# Designing a nanobody against a CDGSH iron-binding protein

The target is a bacterial iron-binding zinc finger CDGSH type domain-containing protein.

Target sequence: MVVFTRYTPYLAVDVSDCRDAEGRPMAMQPVTALCRCGQSAAKPYCDGTHNRTGFTGEKGRPRLRDRVRDIVGREITIHDNRGLCAHDESCVRGLPAVFRNGRTPWIDPDGASPEQIMATIDKCPSGALAYTFRGKRGPEPDRPPAIRITRNGPYRLEGGIRLVDDQGSKPQSGEHCTLCRCGRARNKPFCDGSHDEAPFES

Starting nanobody, numbered sequentially rather than by an antibody scheme: EVQLQASGGGLVQPGGSLRLSCAASGIILSDYLTSWYRQAPGKQREVVATILEEGLKVYQDSVEGRFTISRDMAKNTVYLQMNSLKPEDTAVYFCNALDLRYSYRHYWGQGTQVTVSS

Backbone model:
């Protein structure tokens, strides 16, 4: 599980498979403190900088609502939560006929085959996108618990790692989510792409 | 000098109860993440219960509903109430304090033996 309050780093409890941005195994203890303020000198580990800089894990004024919107197509319904989007861009680059950056509405659920839409959504690391096809919600991957670090980006959680916090944070997916590592997200703990606006690791 | 003193271990029958205590000196426990660990013979040390400085409590799945971590601020002491004990709970139990704010240093208490046998 990953445990935290508004004033603490992320505490990885009983998570042994954590990998850095190069895919290398990290040293993990039964309780491991991971940087969330973006300013640790020992990244990805916490070094106390969050306390010295007055970091708080409170939500700011959200860029986009943390709320699911259903986009009903002829054959498939897309469930879109903009507040959870980590700006991975796999959807916009992978299927621009459906995920139309800069357009309104930005999703055309009829812009490609259901099979193409499902394959593209399955690549979403944050769980911001989901789907219902023929009355059934798309399946979650069956993966072992793991934390994957992205360079200048979020923690990617996989394998059903439970979040336990003091604010009742709930991801859309129970299997995967992306957690803010830069300290600037407005819908903490969830990544909102703020890491793209300024590098925090270099 | 930081010192943690664990006590309250013993021999009990299955279904019995024990209360472990960890008294601290040299630190104020409310400023620390405090945990109980256990180590069974031939096994690695594992975390069984943790209380954050803000009071949030988390438990290993195998002990949830049976064990309760708590602290007494006046006595600077952390407790582990262990109910419905099973033979698989037999281990040496250790208290730990982790500094989340400055050093990221673990402070360990001496172990106390818990034995659950019929």
């Amino acid at each position: 599980m990953v445990v935290f309050t508004r004033y603490t780093p992320y505490l990885a409890v009983d998570v042994s498979d954590c990998r850095d941005a190069e895919g290398r195994p990290m040293a993990m203890q039964p309780v491991t403190a991971l940087c969330r303020c973006g300013q640790s000198a020992a990244k990805p580990y916490c070094d106390g900088t969050h306390n010295r800089t007055g970091f708080t894990g409170e939500k700011g004024r959200p860029r986009l609502r943390d709320r699911v919107r259903d986009i009903v197509g002829r054959e498939i319904t897309i469930h879109d939560n903009r507040g959870l989007c980590a700006h991975d861009e796999s959807c916009v680059r992978g299927l621009p006929a459906v995920f139309r950056n800069g357009r309104t509405p930005w999703i055309d659920p009829d812009g490609a085959s259901p099979e193409q839409i499902m394959a593209t959504i399955d690549k979403c690391p944050s769980g911001a996108l989901a789907y219902t096809f023929r009355g059934k919600r798309g399946p979650e991957p069956d993966r072992p618990p793991a934390i994957r670090i992205t360079r200048n980006g979020p923690y990617r959680l996989e394998g059903g790692i439970r979040l336990v916090d003091d604010q009742g944070s709930k991801p859309q997916s129970g299997e995967h989510c992306t957690l803010c590592r830069c300290g600037r997200a407005r819908n903490k703990p969830f990544c909102d792409g703020s890491h793209d606006e300024a590098p925090f690791e270099s | 000098e930081v010192q943690l003193q664990a006590s309250g271990g013993g021999l009990v029958q299955p279904g019995g109860s024990l209360r472990l205590s960890c008294a601290a000196s040299g630190i104020i426990l409310s400023d620390y993440l405090t945990s109980w660990y256990r180590q069974a013979p031939g096994k690695q040390r594992e975390v069984v219960a943790t209380i954050l400085e803000e009071g949030l409590k988390v438990y290993q799945d195998s002990v949830e509903g049976r064990f309760t971590i708590s602290r007494d601020m006046a006595k600077n002491t952390v407790y582990l109430q262990m109910n419905s004990l099973k033979p698989e709970d037999t281990a040496v139990y250790f208290c730990n304090a982790l500094d989340l704010r400055y050093s990221y240093r673990h402070y360990w208490g001496q172990g106390t033996q818990v034995t659950v046998s019929s």

All structures and changes in binding described here are computed predictions, with nothing measured in the lab.

## Design 1: H106Y

Problem: His106, in the nanobody's CDR3 loop, only grazes target Gln29 and Val31. What does H106Y do?

Solution: It ranks about the same, so the starting design stays. Tyr106 rests against target Gln29 and hydrogen bonds to the Val31 backbone, but these added contacts bring no predicted benefit.

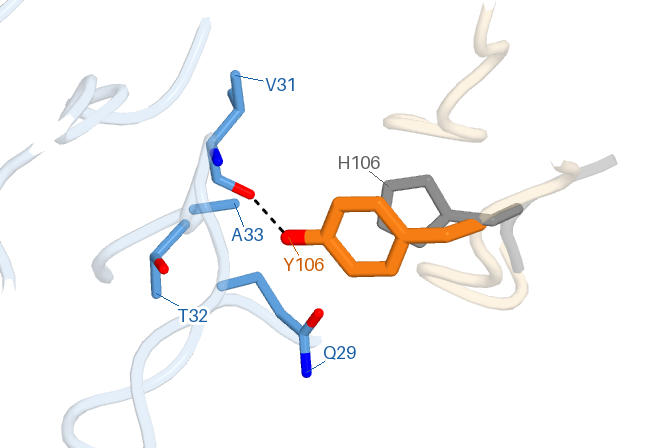
H106Y near target Gln29, Val31, Thr32 and Ala33, with the old side chain gray, the new one orange and target residues blue. Each close-up shows one of several predicted models, with close polar atoms joined by dashes; the text follows the consensus of the predictions, so the two can differ.

## Design 2: L52P and R101V

Problem: Leu52 in CDR2 lies against target Val3 and Leu11, while Arg101 in CDR3 meets target Asn51. How do L52P and R101V fare together?

Solution: The pair ranks worse and is dropped. No reliable complex is predicted, so the new contacts are unknown. Either a lost hydrophobic contact or the loss of a long, charged side chain could be responsible.

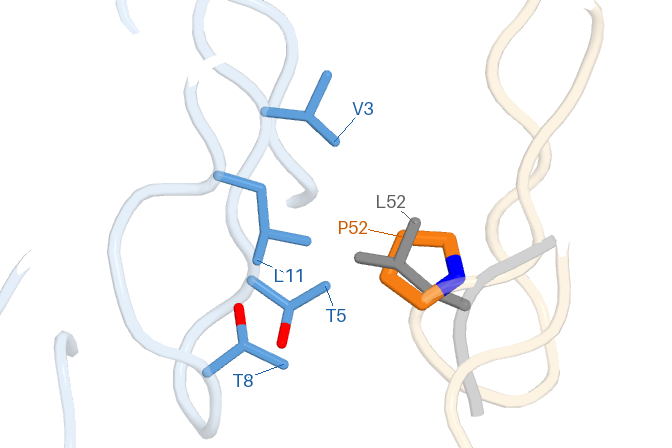
L52P with target Val3, Thr5, Thr8 and Leu11.

## Design 3: E54N and L100A

Problem: Glu54 in CDR2 hydrogen bonds to target Thr5, and Leu100 in CDR3 touches target Leu11. What follows from E54N and L100A?

Solution: The combination is computed to be unfavorable and is set aside. Its placement on the target is uncertain. Both side chains become shorter and may no longer reach their partners.

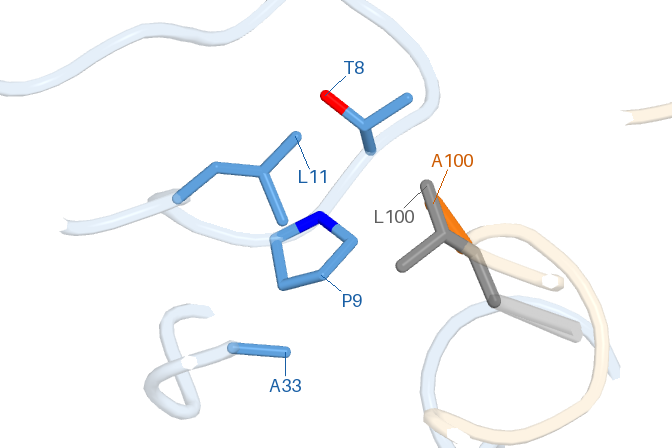
L100A with target Thr8, Pro9, Leu11 and Ala33.

## Design 4: L33M

Problem: Leu33 in CDR1 also sits against target Leu11. How does the more flexible side chain of L33M compare?

Solution: It is predicted to be tolerated, without a gain, so Leu33 stays. Met33 keeps target Leu11 and reaches Val31, while nanobody Leu52 loses its own contact with Leu11. One medium-sized hydrophobic residue seems able to stand in for another here.

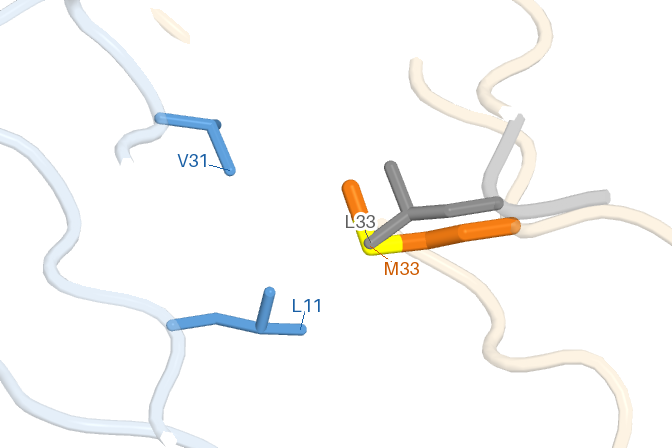
L33M with target Leu11 and Val31.

## Design 5: R101K and Y104R

Problem: In CDR3, Arg101 touches target Asn51, and Tyr104 covers target Ala33, Cys46, Asp47 and Gly48. What happens with R101K and Y104R?

Solution: This design comes out ahead in the prediction and becomes the best design so far. Lys101 still meets target Asn51, Arg104 lies against target Tyr45 and Cys46, and nanobody Leu52 picks up target Phe4. Lysine preserves the charge at 101, and arginine may suit the neighborhood of the acidic Asp47, but neither mutation can be credited alone.

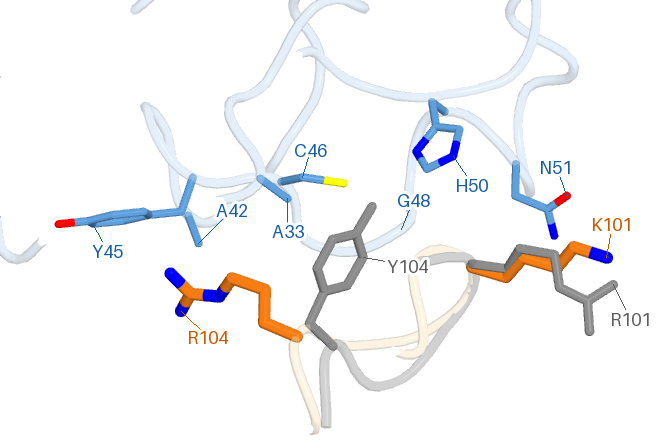
Y104R and R101K with target residues including Tyr45, Cys46, Gly48 and Asn51.

## Design 6: L56A and L98F

Problem: Leu56 in CDR2 contacts target Thr5, Val164 and Asp165, whereas Leu98 in CDR3 just brushes target Val31. What is the effect of L56A with L98F?

Solution: The pair is predicted to be severely damaging and is discarded. There is no dependable model of the complex. Alanine may leave a gap at 56, or phenylalanine may crowd the surroundings of 98.

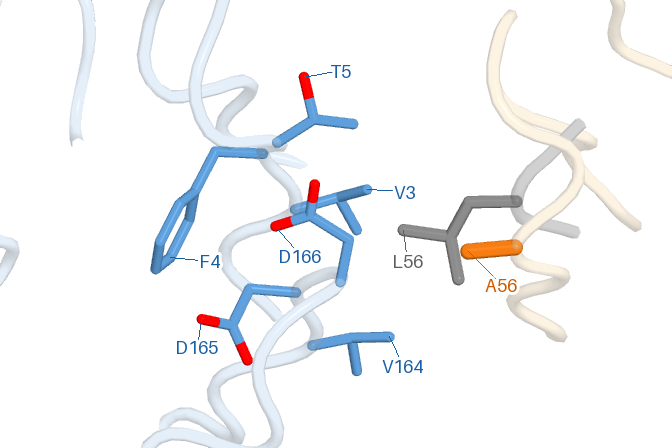
L56A with target residues including Thr5, Val164 and Asp165.

## Design 7: L52I and V58G

Problem: In CDR2, Leu52 now touches target Val3, Phe4 and Leu11, and Val58 meets target Met1, Val3 and Val164. Where do L52I and V58G lead?

Solution: The design ranks far worse, and neither mutation is kept. The prediction settles on no clear binding arrangement. Isoleucine branches closer to the backbone and may fit poorly, while glycine removes a side chain and may loosen the strand.

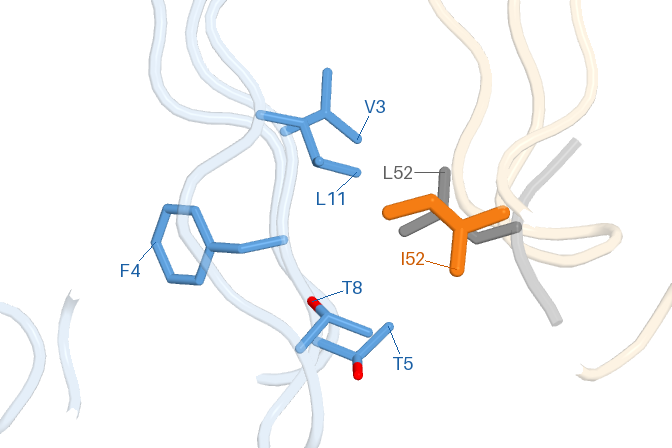
L52I with target Val3, Phe4, Thr5, Thr8 and Leu11.

## Design 8: L33R and R104Y

Problem: Nanobody Leu33 contacts target Leu11, and Arg104 contacts target Tyr45 and Cys46. What comes of L33R together with the reversion R104Y?

Solution: This design is far inferior by the score and is dropped, with no trustworthy structure to inspect. Tyr104 is compatible with the starting interface, so a charge placed beside the hydrophobic Leu11 is the likelier cause, though the pairing leaves that unproven.

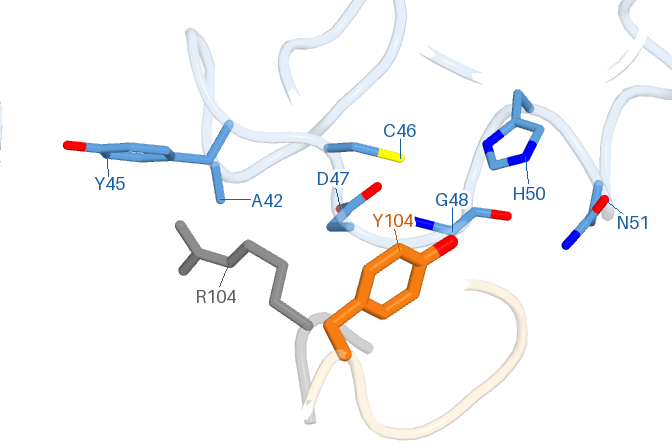
R104Y with target residues including Tyr45, Cys46, Asp47 and Gly48.

## Design 9: V58A

Problem: Nanobody Val58 faces the hydrophobic cluster of target Met1, Val3 and Val164. What does V58A do on its own?

Solution: It is computed to be favorable and joins Lys101 and Arg104 in the best design so far. Ala58 keeps the same partners, and the backbone of neighboring Tyr59 gains a hydrogen bond to target Arg162. Nanobody Val47 trades target Val31 for Val13, and Leu52 trades target Val3 for Thr8. A methyl group may let the strand settle closer while preserving contact that glycine cannot supply.

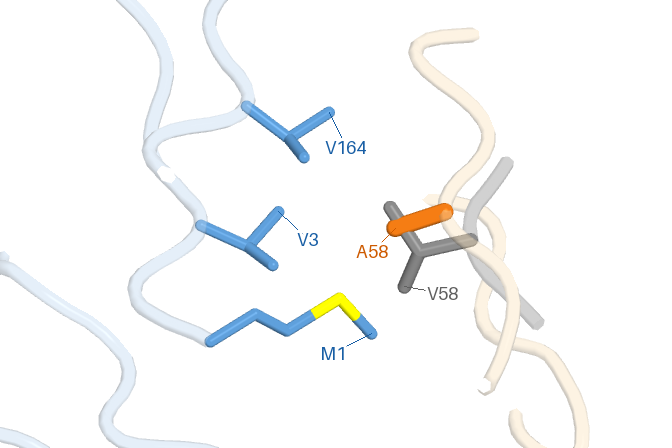
V58A with target Met1, Val3 and Val164.

## Design 10: K57T

Problem: Lys57 in CDR2 makes only glancing contact with target Val164. Does K57T change anything?

Solution: The two designs come out about level in the prediction, and Lys57 stays. Thr57 is just as marginal to the interface, which probably explains why the change in length and charge matters little.

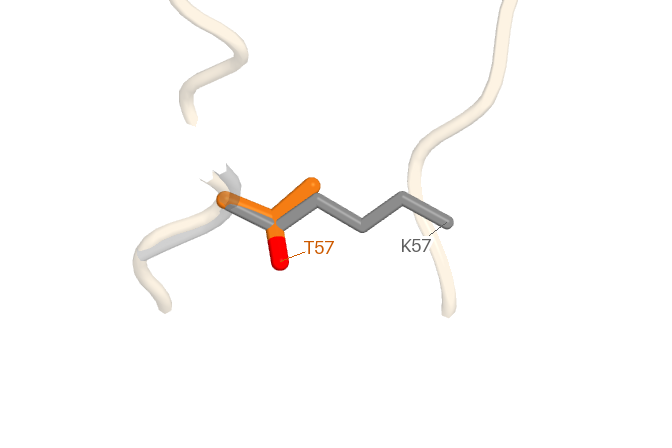
K57T, with no target residue close enough to be drawn.

## Design 11: L56F and K101Q

Problem: Nanobody Leu56 rests on target Thr5, Val164 and Asp165, and Lys101 on target Asn51. How does L56F with K101Q compare?

Solution: It comes out behind in the prediction and is not kept. Phe56 adds target Val3 and Asp166, while Gln101 moves from Asn51 to target Gly48. Nanobody Leu52 loses target Phe4 and Thr5, and Glu54 loses target Tyr7. The larger ring may displace its CDR2 neighbors, or the missing charge at 101 may be the cost.

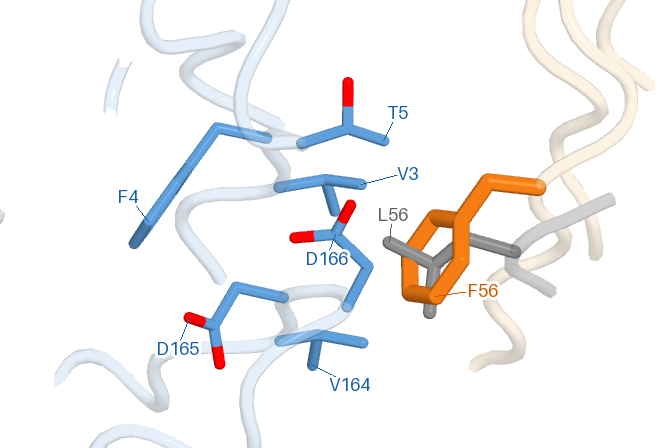
L56F with target Val3, Phe4, Thr5, Val164, Asp165 and Asp166.

## Design 12: K101I

Problem: Nanobody Lys101 lies alongside target Asn51. What is the result of K101I alone?

Solution: The mutation is computed to be strongly unfavorable, so lysine remains. The nanobody can no longer be placed with confidence. Here position 101 is isolated, and a branched hydrophobic residue appears to be a poor substitute for a flexible, charged one beside the polar Asn51.

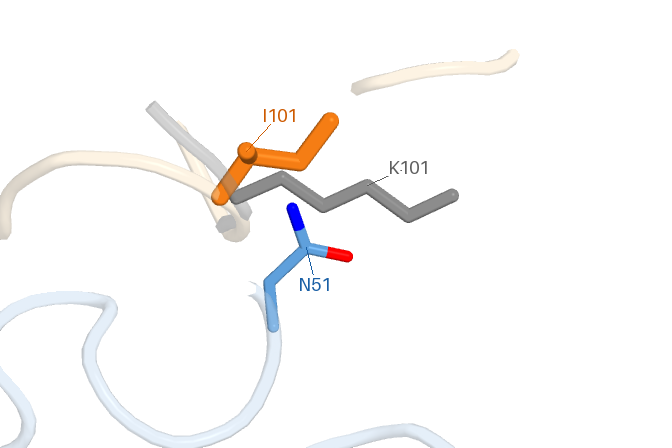
K101I with target Asn51.

## Design 13: L56N and K101L

Problem: Nanobody Leu56 spans target Thr5, Val164 and Asp165, while Lys101 meets target Asn51. What about L56N with K101L?

Solution: This pair falls far behind in the prediction and is rejected. No convincing complex emerges. Asparagine brings a polar group toward Val164, and leucine removes the charge at 101, so either or both could be mismatched.

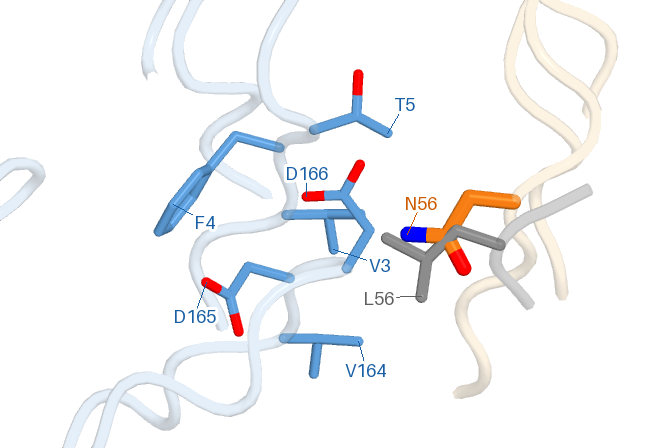
L56N with target residues including Val3, Thr5, Val164 and Asp165.

## Design 14: E53P and R104L

Problem: Glu53 in CDR2 has no consistent partner on the target, and in the best design so far Arg104 touches target Asp47. What do E53P and R104L bring?

Solution: They are predicted to be advantageous, and both are carried forward. Leu104 lies against target Cys46 and Asp47, and the backbone of nanobody Leu100 gains a hydrogen bond to target His50. Pro53 makes no lasting contact either, but may stiffen CDR2 in a useful shape. The credit cannot be divided, although a positive charge at 104 appears dispensable.

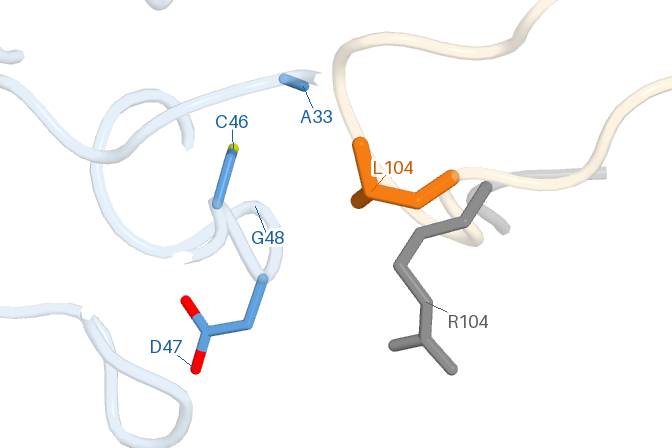
R104L with target Ala33, Cys46, Asp47 and Gly48.

## Design 15: L33Y and L100A

Problem: Nanobody Leu33 and Leu100 both touch target Leu11, and Leu100 also meets target Thr8 and, through its backbone, His50. How do L33Y and L100A fare?

Solution: The design ranks far worse, so both leucines stay. Tyr33 spreads over target Thr8, Pro9 and Leu11. Ala100 loses Thr8 and Leu11, and its backbone hydrogen bond shifts to target Asn51. The tyrosine may be too bulky, or may fail to replace the packing that Leu100 supplies.

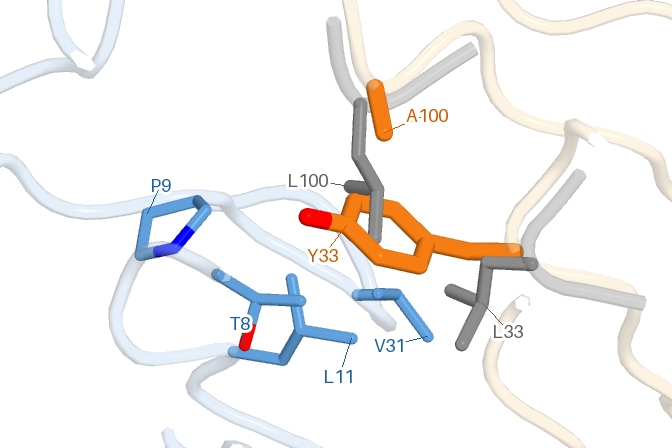
L100A and L33Y with target Thr8, Pro9, Leu11 and Val31.

## The final design

Design 14 is the overall best and ranks far better than the start in the prediction. It carries E53P, V58A, R101K and Y104L, the last by way of arginine.

Final sequence: EVQLQASGGGLVQPGGSLRLSCAASGIILSDYLTSWYRQAPGKQREVVATILPEGLKAYQDSVEGRFTISRDMAKNTVYLQMNSLKPEDTAVYFCNALDLKYSLRHYWGQGTQVTVSS

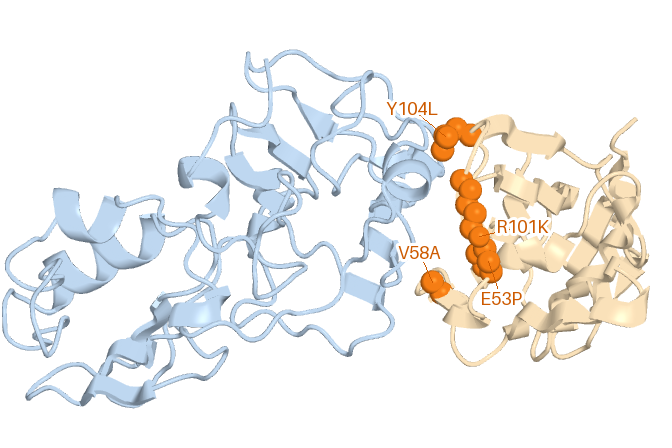
The final complex, with the target pale blue, the nanobody pale orange and the side chains that differ from the start as orange spheres.

## What this target wants from a binder

The predictions favor a center of medium-sized hydrophobic side chains. Nanobody Leu33, Leu52 and Leu100 gather around target Leu11, while Leu56 covers target Thr5, Val164 and Asp165. Methionine is tolerated at 33. Every other replacement of these leucines ranks worse, although each comes with a second mutation.

At nanobody position 58, facing target Met1, Val3 and Val164, alanine is preferred to valine. At 101, beside target Asn51, the predictions favor a long, positively charged residue such as lysine. Position 104 seems more accommodating, with leucine ranking best in the company of Pro53.

Polar contacts complete the modelled interface. Nanobody Glu54 hydrogen bonds to target Thr5, and target Arg162 forms a hydrogen bond with the nanobody's Tyr59 backbone and a salt bridge with its Asp61. Framework residues Tyr37 and Val47 also rest on target Pro30, though their importance is untested.

The clearest thing to avoid is isoleucine at 101. Paired mutations also caution against other uncharged residues there, glycine at 58, arginine or tyrosine at 33, and trimming the central leucines to alanine. Larger aromatic residues at 33, 56 and 106 all touch more of the target, yet none of those designs ranks better, so added contact alone is a poor guide to predicted binding.